A binder at this site on the ribonuclease P protein component faced a mixed, mostly helical surface. Alanines, leucines and tyrosines lay among glutamines and charged residues, so a nanobody had to cover nonpolar patches while accommodating the polar groups beside them.

The target sequence was: MQLSHRRFTKAQRLLTAQDFKQVFDHTAFKVHTTHLLFFVRVRHDQNAPNRLGLAIAKKKIKRAHERNRLKRLLREYFRQYQAQLPCAVEMAVIAKQDVSSCDNANLLAQIAQAFEQITRKSLKMQRSNV

The starting nanobody was: EVQLVESGGRLVRTGGSLRLSCAASGRTSSIVMVGWFRQAPGKEREVVAAIIIRTGFTWHADFVKGRFTISRDNAKNTVYLQMNSLKPEDTAVYYCAAVLYGGPPDQFPYWGQGTQVTVSS

The two are predicted to dock like this:
């Protein structure tokens, strides 16, 4: 079931500082979890790909393997979930605190609930524009 | 709310196979994720596998990859854990737990009662 890392394409990533700036400057809404914060921009071009950017600061999560653990879960989940999103979005994810005391089940639960909230808020914004 | 009932735990020999079931009832349409957990005596509970109900996304812990497979039957509101190549180290009480849409994002508020799996030499 799990797709390889090579199926998370460059077109689906926030790559540059300008990419992140566009998301932060044009954030439509935010989603909080205990350890994570998602900034979500709704794209003007709804034919554009969904994109994920990970801004996991060393100040928040000092150990590289813990940052990589979180990044892997986020990338794996995004790769599979993004086709379920009701509109084209870009999201930037930051860590609010260290995740070393938070196991993979807890992190995955936070990610899954956040993406459900992103879906609901995206649908609400679409209906408000109609 | 949601109720979860595990079944299928029993005594098996090393190298054997077993399938656990987690039947959900109640407000099942709100379930986002079901996880399988295990706890051996004197050890902390650990996550084994998880599945996102709406999308079918699965995740497995490294210590069970290639041996255990989580799956779902949404028509029956049931999640399964197929366990192959069982080892004595897999001996534990196995629990299923659920996360609901709209609930606390960092909690599994709904747990089953557990089912004992014992793997003998």
């Amino acid at each position: 079931m799990q797709l390889s890392h090579r199926r998370f394409t460059k077109a689906q990533r926030l790559l540059t500082a300008q990419d992140f700036k566009q998301v932060f400057d044009h954030t439509a809404f935010k989603v909080h979890t205990t350890h994570l914060l998602f900034f979500v921009r709704v794209r003007h071009d709804q034919n554009a790909p969904n994109r994920l950017g990970l801004a996991i600061a060393k100040k928040k999560i000092k150990r590289a393997h813990e940052r990589n653990r979180l990044k892997r879960l986020l990338r794996e989940y995004f790769r599979q979930y993004q086709a379920q999103l009701p509109c084209a979005v870009e999201m930037a994810v930051i860590a609010k605190q260290d995740v070393s005391s938070c196991d993979n089940a807890n992190l995955l639960a936070q990610i899954a609930q956040a993406f459900e909230q992103i879906t609901r808020k995206s649908l609400k914004m679409q209906r408000s524009n109609v | 709310e949601v109720q979860l009932v595990e079944s299928g735990g029993r005594l098996v020999r090393t190298g054997g196979s077993l399938r656990l079931s987690c039947a959900a009832s109640g407000r099942t349409s709100s379930i986002v994720m079901v996880g399988w957990f295990r706890q051996a005596p004197g050890k902390e509970r650990e996550v084994v596998a998880a599945i996102i109900i709406r999308t079918g996304f699965t995740w497995h812990a490294d210590f069970v990859k290639g041996r255990f497979t989580i799956s779902r039957d949404n028509a029956k509101n049931t999640v399964y854990l197929q366990m192959n190549s069982l080892k004595p180290e897999d001996t534990a009480v196995y629990y299923c737990a659920a996360v609901l849409y709209g609930g606390p994002p960092d909690q599994f508020p709904y747990w089953g009662q557990g089912t004992q799996v014992t793997v003998s030499s």

All structures were predicted, and effects on binding were computed from their interfaces rather than measured. Each mutant was made from and compared with the best design so far, called the template. Numbering ran sequentially along each chain, not by an antibody scheme.

Y101P replaced a tyrosine in the binder's CDR3 that lay against target Glu116 and hydrogen-bonded to Arg120. This mutant was predicted to bind more loosely. It could not be placed reliably on the target, leaving no new contacts to interpret. Proline may have distorted the loop by restricting its backbone.

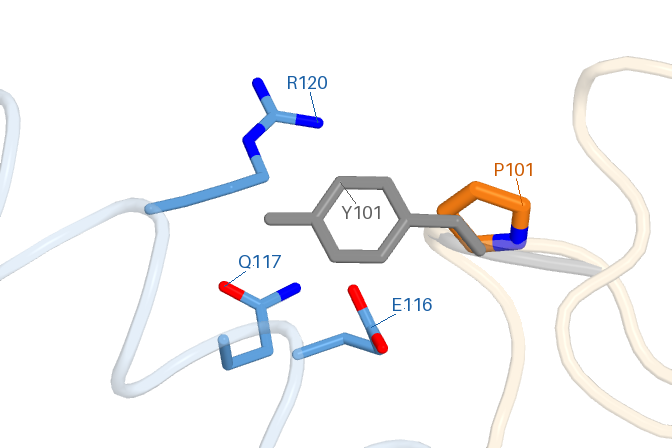
Y101P laid onto the template's pose, with the old side chain gray, the new one orange, and target Glu116, Gln117 and Arg120 blue. Only one of the repeated predictions is pictured each time, with dashes for its possible hydrogen bonds; the text follows the consensus of the predictions, so the two can differ.

P105T changed a CDR3 proline that touched target Thr33 and Gln113 and shared a backbone hydrogen bond with Gln110. The predicted consequence was stronger binding, and the mutant became the template. Threonine still met Thr33 and Gln110 and added hydrogen bonds to the side chain and backbone of target Thr34, while binder Asp106 lost its own bond to that residue. The hydroxyl, a freer backbone or both may have helped.

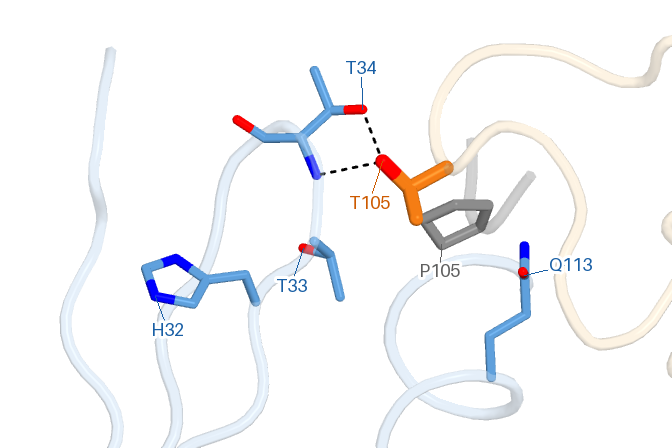
P105T beside target His32, Thr33, Thr34 and Gln113.

V99T altered a CDR3 valine resting on target Ala109 and Gln113. Modelled binding after this change was tentatively reduced. Threonine only grazed those residues, and binder Thr105 lost its bond to the target's Thr34 backbone. Since valine and threonine have similar shapes, the likely cost was putting a hydroxyl where a methyl group had made nonpolar contact.

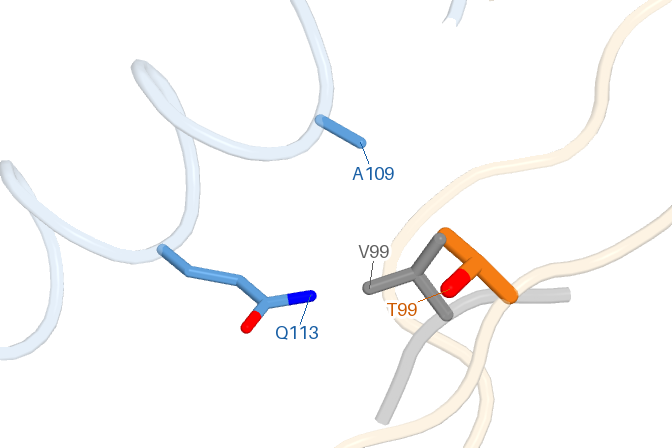
V99T beside target Ala109 and Gln113.

Y101E put an acid in place of the CDR3 tyrosine, which in this template lay along target Glu116, Gln117 and Arg120. With it applied, binding was expected to be weaker. Glutamate formed a salt bridge with Arg120 but also sat near Glu116, and binder Val32, Arg54 and Val99 lost some packing. Repulsion between the acids plausibly outweighed the salt bridge.

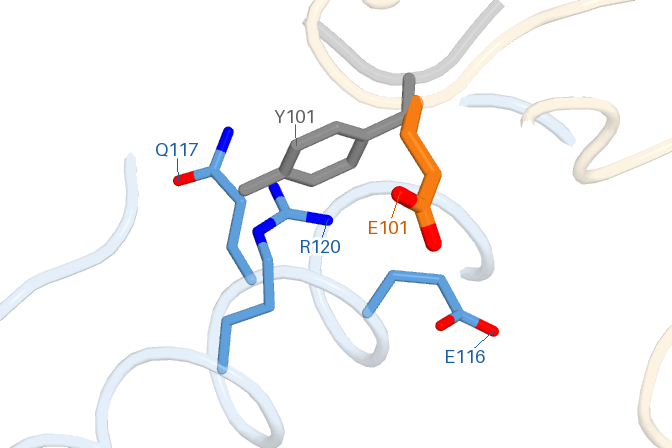
Y101E beside target Glu116, Gln117 and Arg120.

V32L lengthened a CDR1 side chain that touched target Ala112 and Gln113. The computed call was far better, and the change joined P105T in the template. Leucine contacted only Gln113, and binder Thr105 lost its bond to the target's Thr34 backbone, so the contacts did not explain the gain. Leucine branches farther from the backbone than valine, which may have suited the loop's shape.

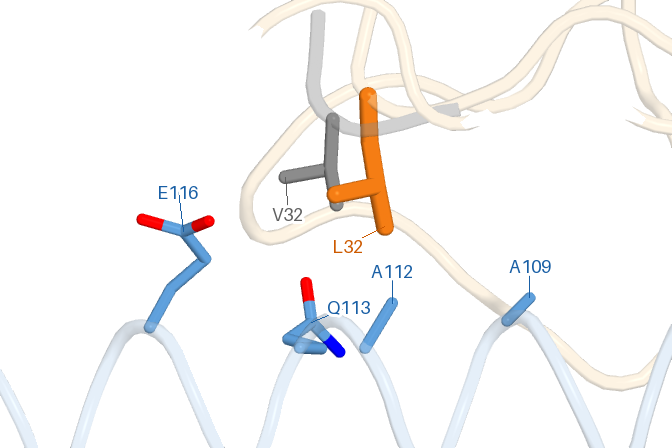
V32L beside target Ala109, Ala112, Gln113 and Glu116.

M33E replaced the CDR1 methionine that covered target Ala105, Leu108 and Ala109. The model suggested that this left affinity far lower than before. No dependable bound arrangement emerged. Those nonpolar side chains offered a carboxylate no partner, so burying it probably meant shedding water with nothing in return.

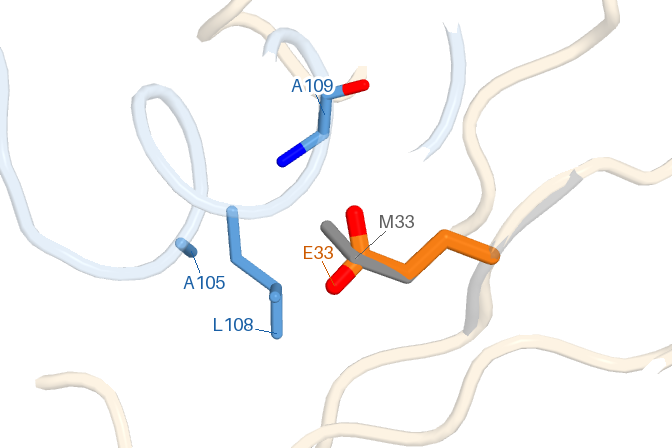
M33E laid onto the template's pose, beside target Ala105, Leu108 and Ala109.

A50P changed a CDR2 alanine that only brushed target Leu108. The mutant was predicted to hold the target more loosely. Proline reached both Ala105 and Leu108, while binder Thr55 lost contact with target Gln84. Proline lacks a backbone amide hydrogen and may have disturbed the strand enough to outweigh the added packing.

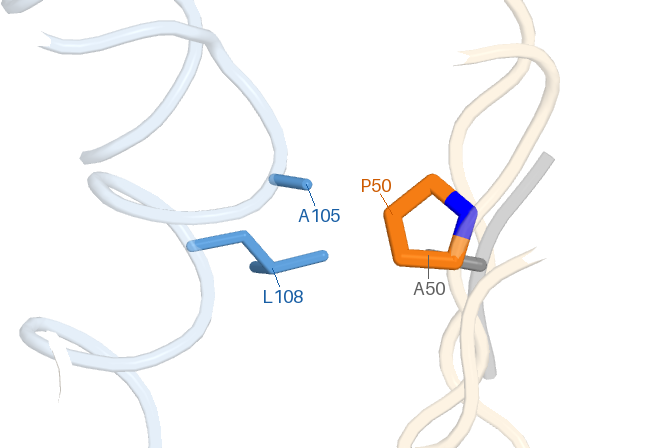
A50P beside target Ala105 and Leu108.

Y101Q exchanged the CDR3 tyrosine, now touching only target Glu116, for a neutral amide. The computed consequence was preserved binding, and the template kept its tyrosine. Glutamine made no consistent contact with the target, which suggested that the aromatic ring had contributed little.

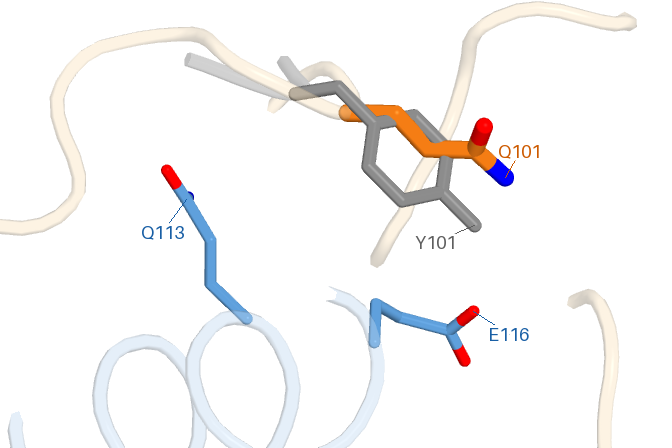
Y101Q beside target Gln113 and Glu116.

L32Y put an aromatic ring in place of the CDR1 leucine next to target Gln113. Predicted binding after the change was greatly reduced, with the complex too uncertain to show new contacts. Tyrosine may simply have been too bulky for the space between the loop and the target helix.

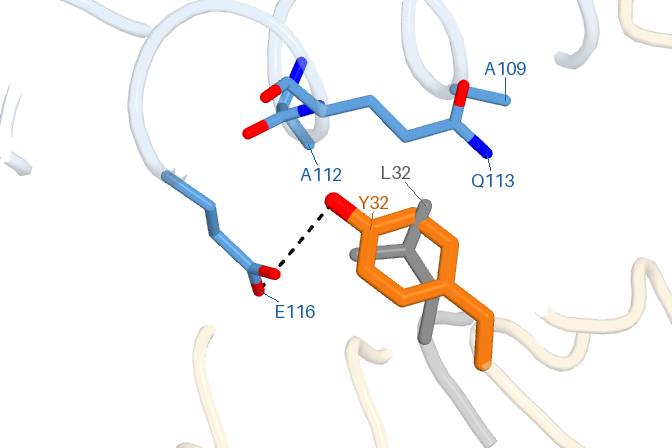
L32Y beside target Ala109, Ala112, Gln113 and Glu116.

Y101R placed a positive charge where the CDR3 tyrosine met target Glu116. With it applied, modelled binding was about maintained, and the change was not kept. Arginine formed a salt bridge with Glu116, and the backbone of binder Gly103 gained a hydrogen bond to target Gln113. The ion pair may have done little more than repay the cost of desolvating and ordering the side chains.

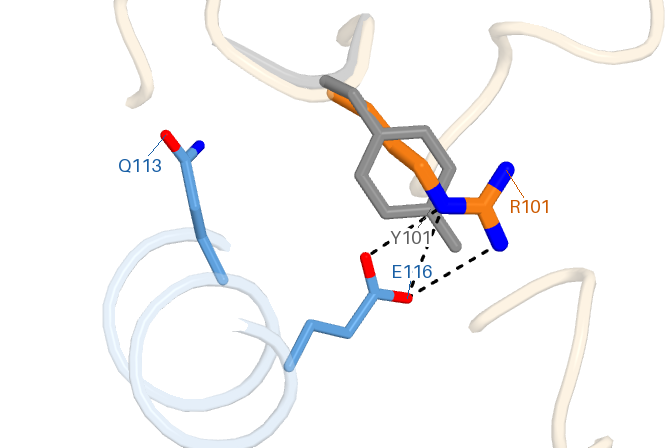
Y101R beside target Gln113 and Glu116.

F57N removed a CDR2 ring seated among target Glu76, Tyr77, Gln80 and Leu108. The prediction came out far worse. Asparagine retained Tyr77 and Gln80 but no longer reached Glu76 or Leu108. The phenyl ring had apparently bridged two target helices in a way that a small polar group could not.

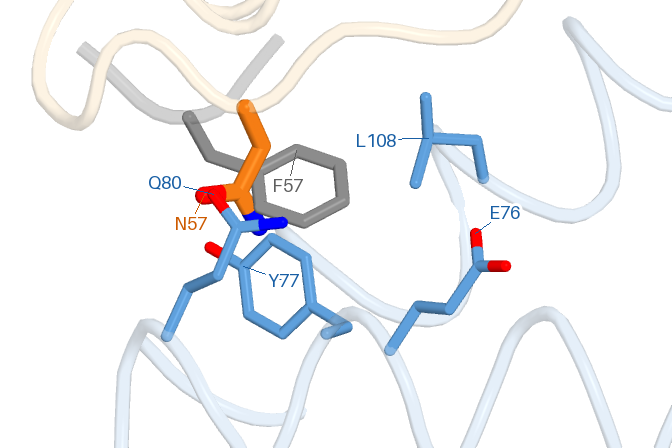
F57N beside target Glu76, Tyr77, Gln80 and Leu108.

T105I replaced the CDR3 threonine, which by then rested against target Ala109 and Gln110. The model put affinity lower than before. Isoleucine touched Gln113 instead. A larger, wholly nonpolar group may have fitted this polar edge poorly. Lost bonds to target Thr34 could not be blamed, because this template already lacked them.

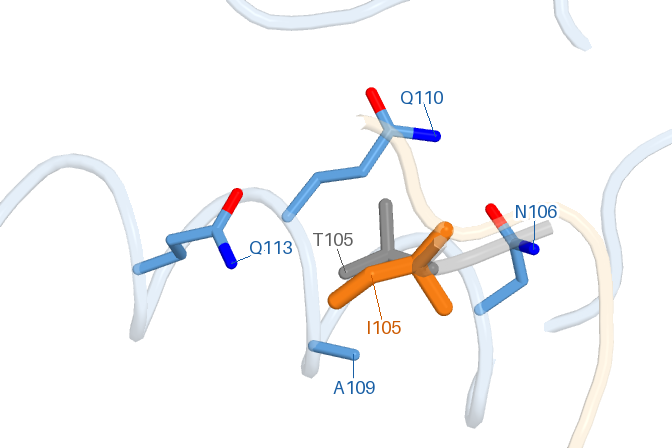
T105I beside target Asn106, Ala109, Gln110 and Gln113.

L32I swapped the CDR1 leucine touching target Gln113 for its isomer. This mutant was predicted to bind less tightly. Isoleucine contacted both Ala112 and Gln113, but binder Arg54 lost its hydrogen bond to target Gln84. With size unchanged, branching next to the backbone was the likely drawback.

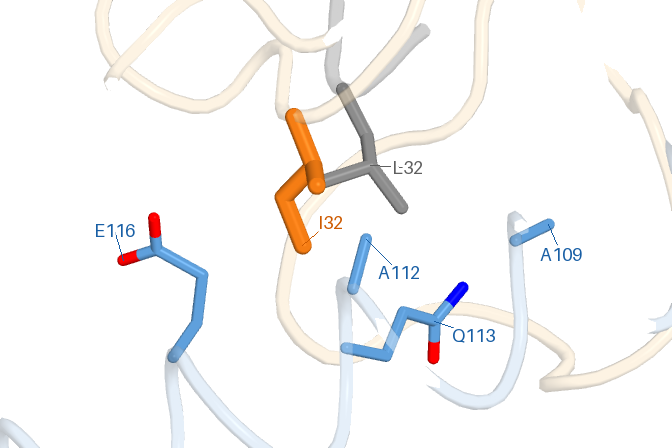
L32I beside target Ala109, Ala112, Gln113 and Glu116.

I52V shortened a CDR2 side chain that lay against target Ala112. The modelled consequence was strengthened binding, and the change entered the template. Valine touched target Tyr77, and the backbones of binder Thr55 and Thr58 gained hydrogen bonds to target Gln84 and Gln80, respectively, although binder Arg54 lost its bond to Gln84. The smaller residue may have let CDR2 settle closer to that helix.

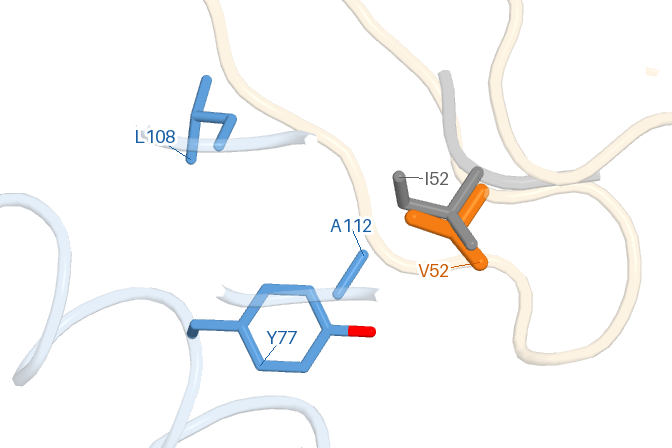
I52V beside target Tyr77, Leu108 and Ala112.

L32V restored the starting CDR1 residue where leucine now contacted target Ala112 and Gln113. Computed binding afterward appeared sharply reduced. Valine touched both and Glu116 too, but CDR2 lost hydrogen bonds to target Gln80, Tyr81 and Gln84. This position may have influenced how the whole nanobody sat, which its local contacts would not reveal.

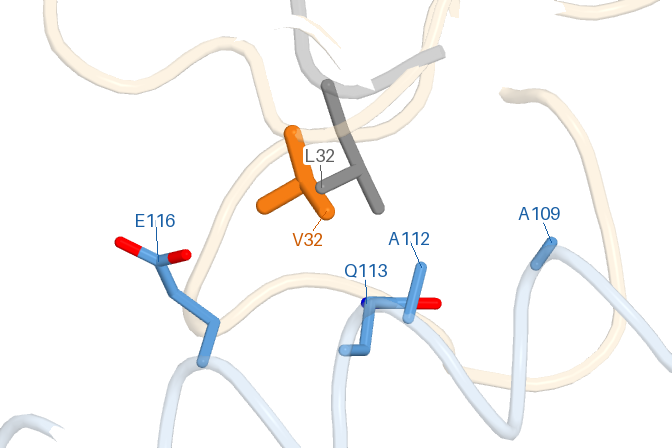
L32V beside target Ala109, Ala112, Gln113 and Glu116.

F57L substituted an aliphatic side chain for the CDR2 ring spanning target Glu76, Tyr77, Gln80 and Leu108. With this change, binding was expected to be much weaker. Leucine touched Tyr77, Gln80 and Tyr81 but, like asparagine, missed Glu76 and Leu108. Nonpolar character alone thus seemed insufficient without the ring's reach and flat face.

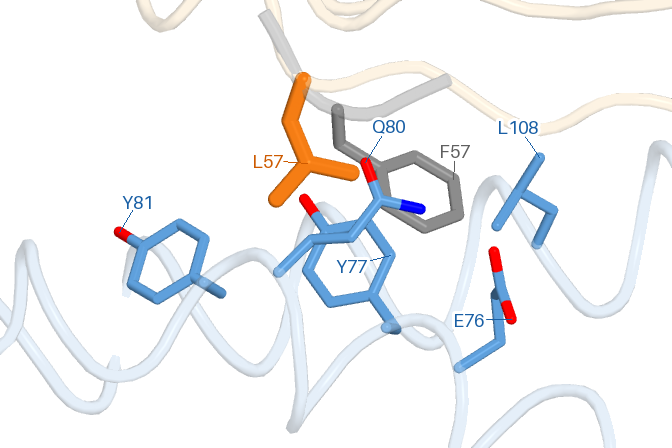
F57L beside target Glu76, Tyr77, Gln80, Tyr81 and Leu108.

T55I changed a CDR2 threonine that touched target Tyr81 and Gln84 and bonded to the latter through its backbone. The computed call was better, and the mutant became the template. Isoleucine lost that bond but kept both contacts and added Tyr77, while binder Val52 gained target Leu108 and Ala112. Fuller nonpolar packing probably outweighed the losses, which included the bond from binder Thr58 to target Gln80.

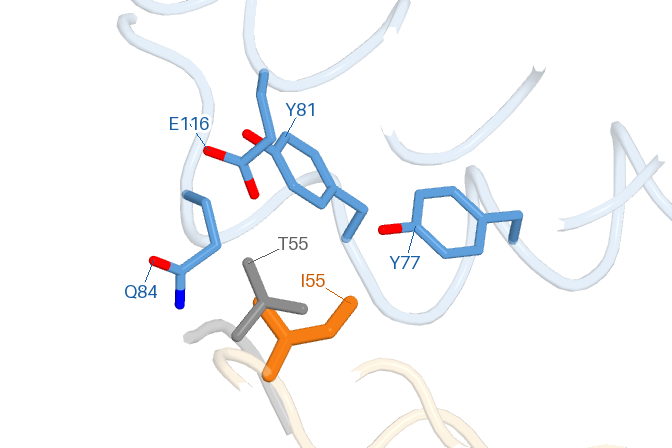
T55I beside target Tyr77, Tyr81, Gln84 and Glu116.

The best design overall carried V32L, I52V, T55I and P105T. It ranked far above the start and had a confidently predicted interface. Its sequence was: EVQLVESGGRLVRTGGSLRLSCAASGRTSSILMVGWFRQAPGKEREVVAAIVIRIGFTWHADFVKGRFTISRDNAKNTVYLQMNSLKPEDTAVYYCAAVLYGGPTDQFPYWGQGTQVTVSS

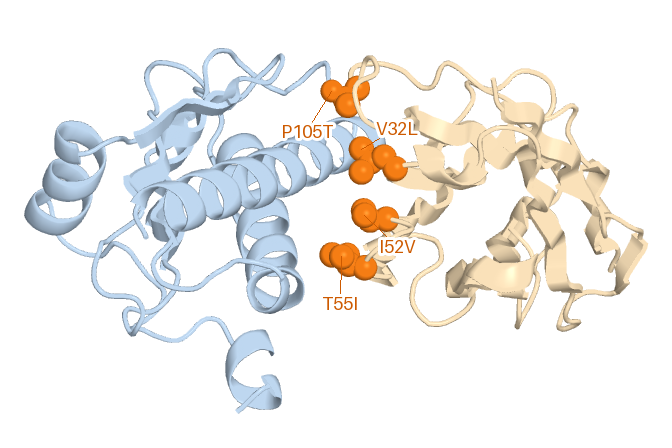
The final complex, with the target pale blue, the binder pale orange and the side chains that differ from the start as orange spheres.

The predictions favored closely fitted nonpolar side chains from CDR1 and CDR2. Binder Met33 covered target Ala105, Leu108 and Ala109, and the aromatic Phe57 reached from target Glu76 and Tyr77 across to Leu108. Leucine was preferred at binder position 32, beside target Ala112 and Gln113, along with a compact valine at 52 and an isoleucine at 55 against the target's tyrosines.

Around that core, the predictions favored a small polar threonine at binder position 105 and valine over threonine at 99, while 101 accepted tyrosine, glutamine or arginine. Binder Arg54 hydrogen-bonded to target Tyr81 and Gln84 and paired with Glu116, though no mutant tested it. In the binder, they disfavored glutamate at 33 or 101, proline at 50 or 101, a bulky ring or beta-branched residue at 32, isoleucine at 105, and loss of the ring at 57.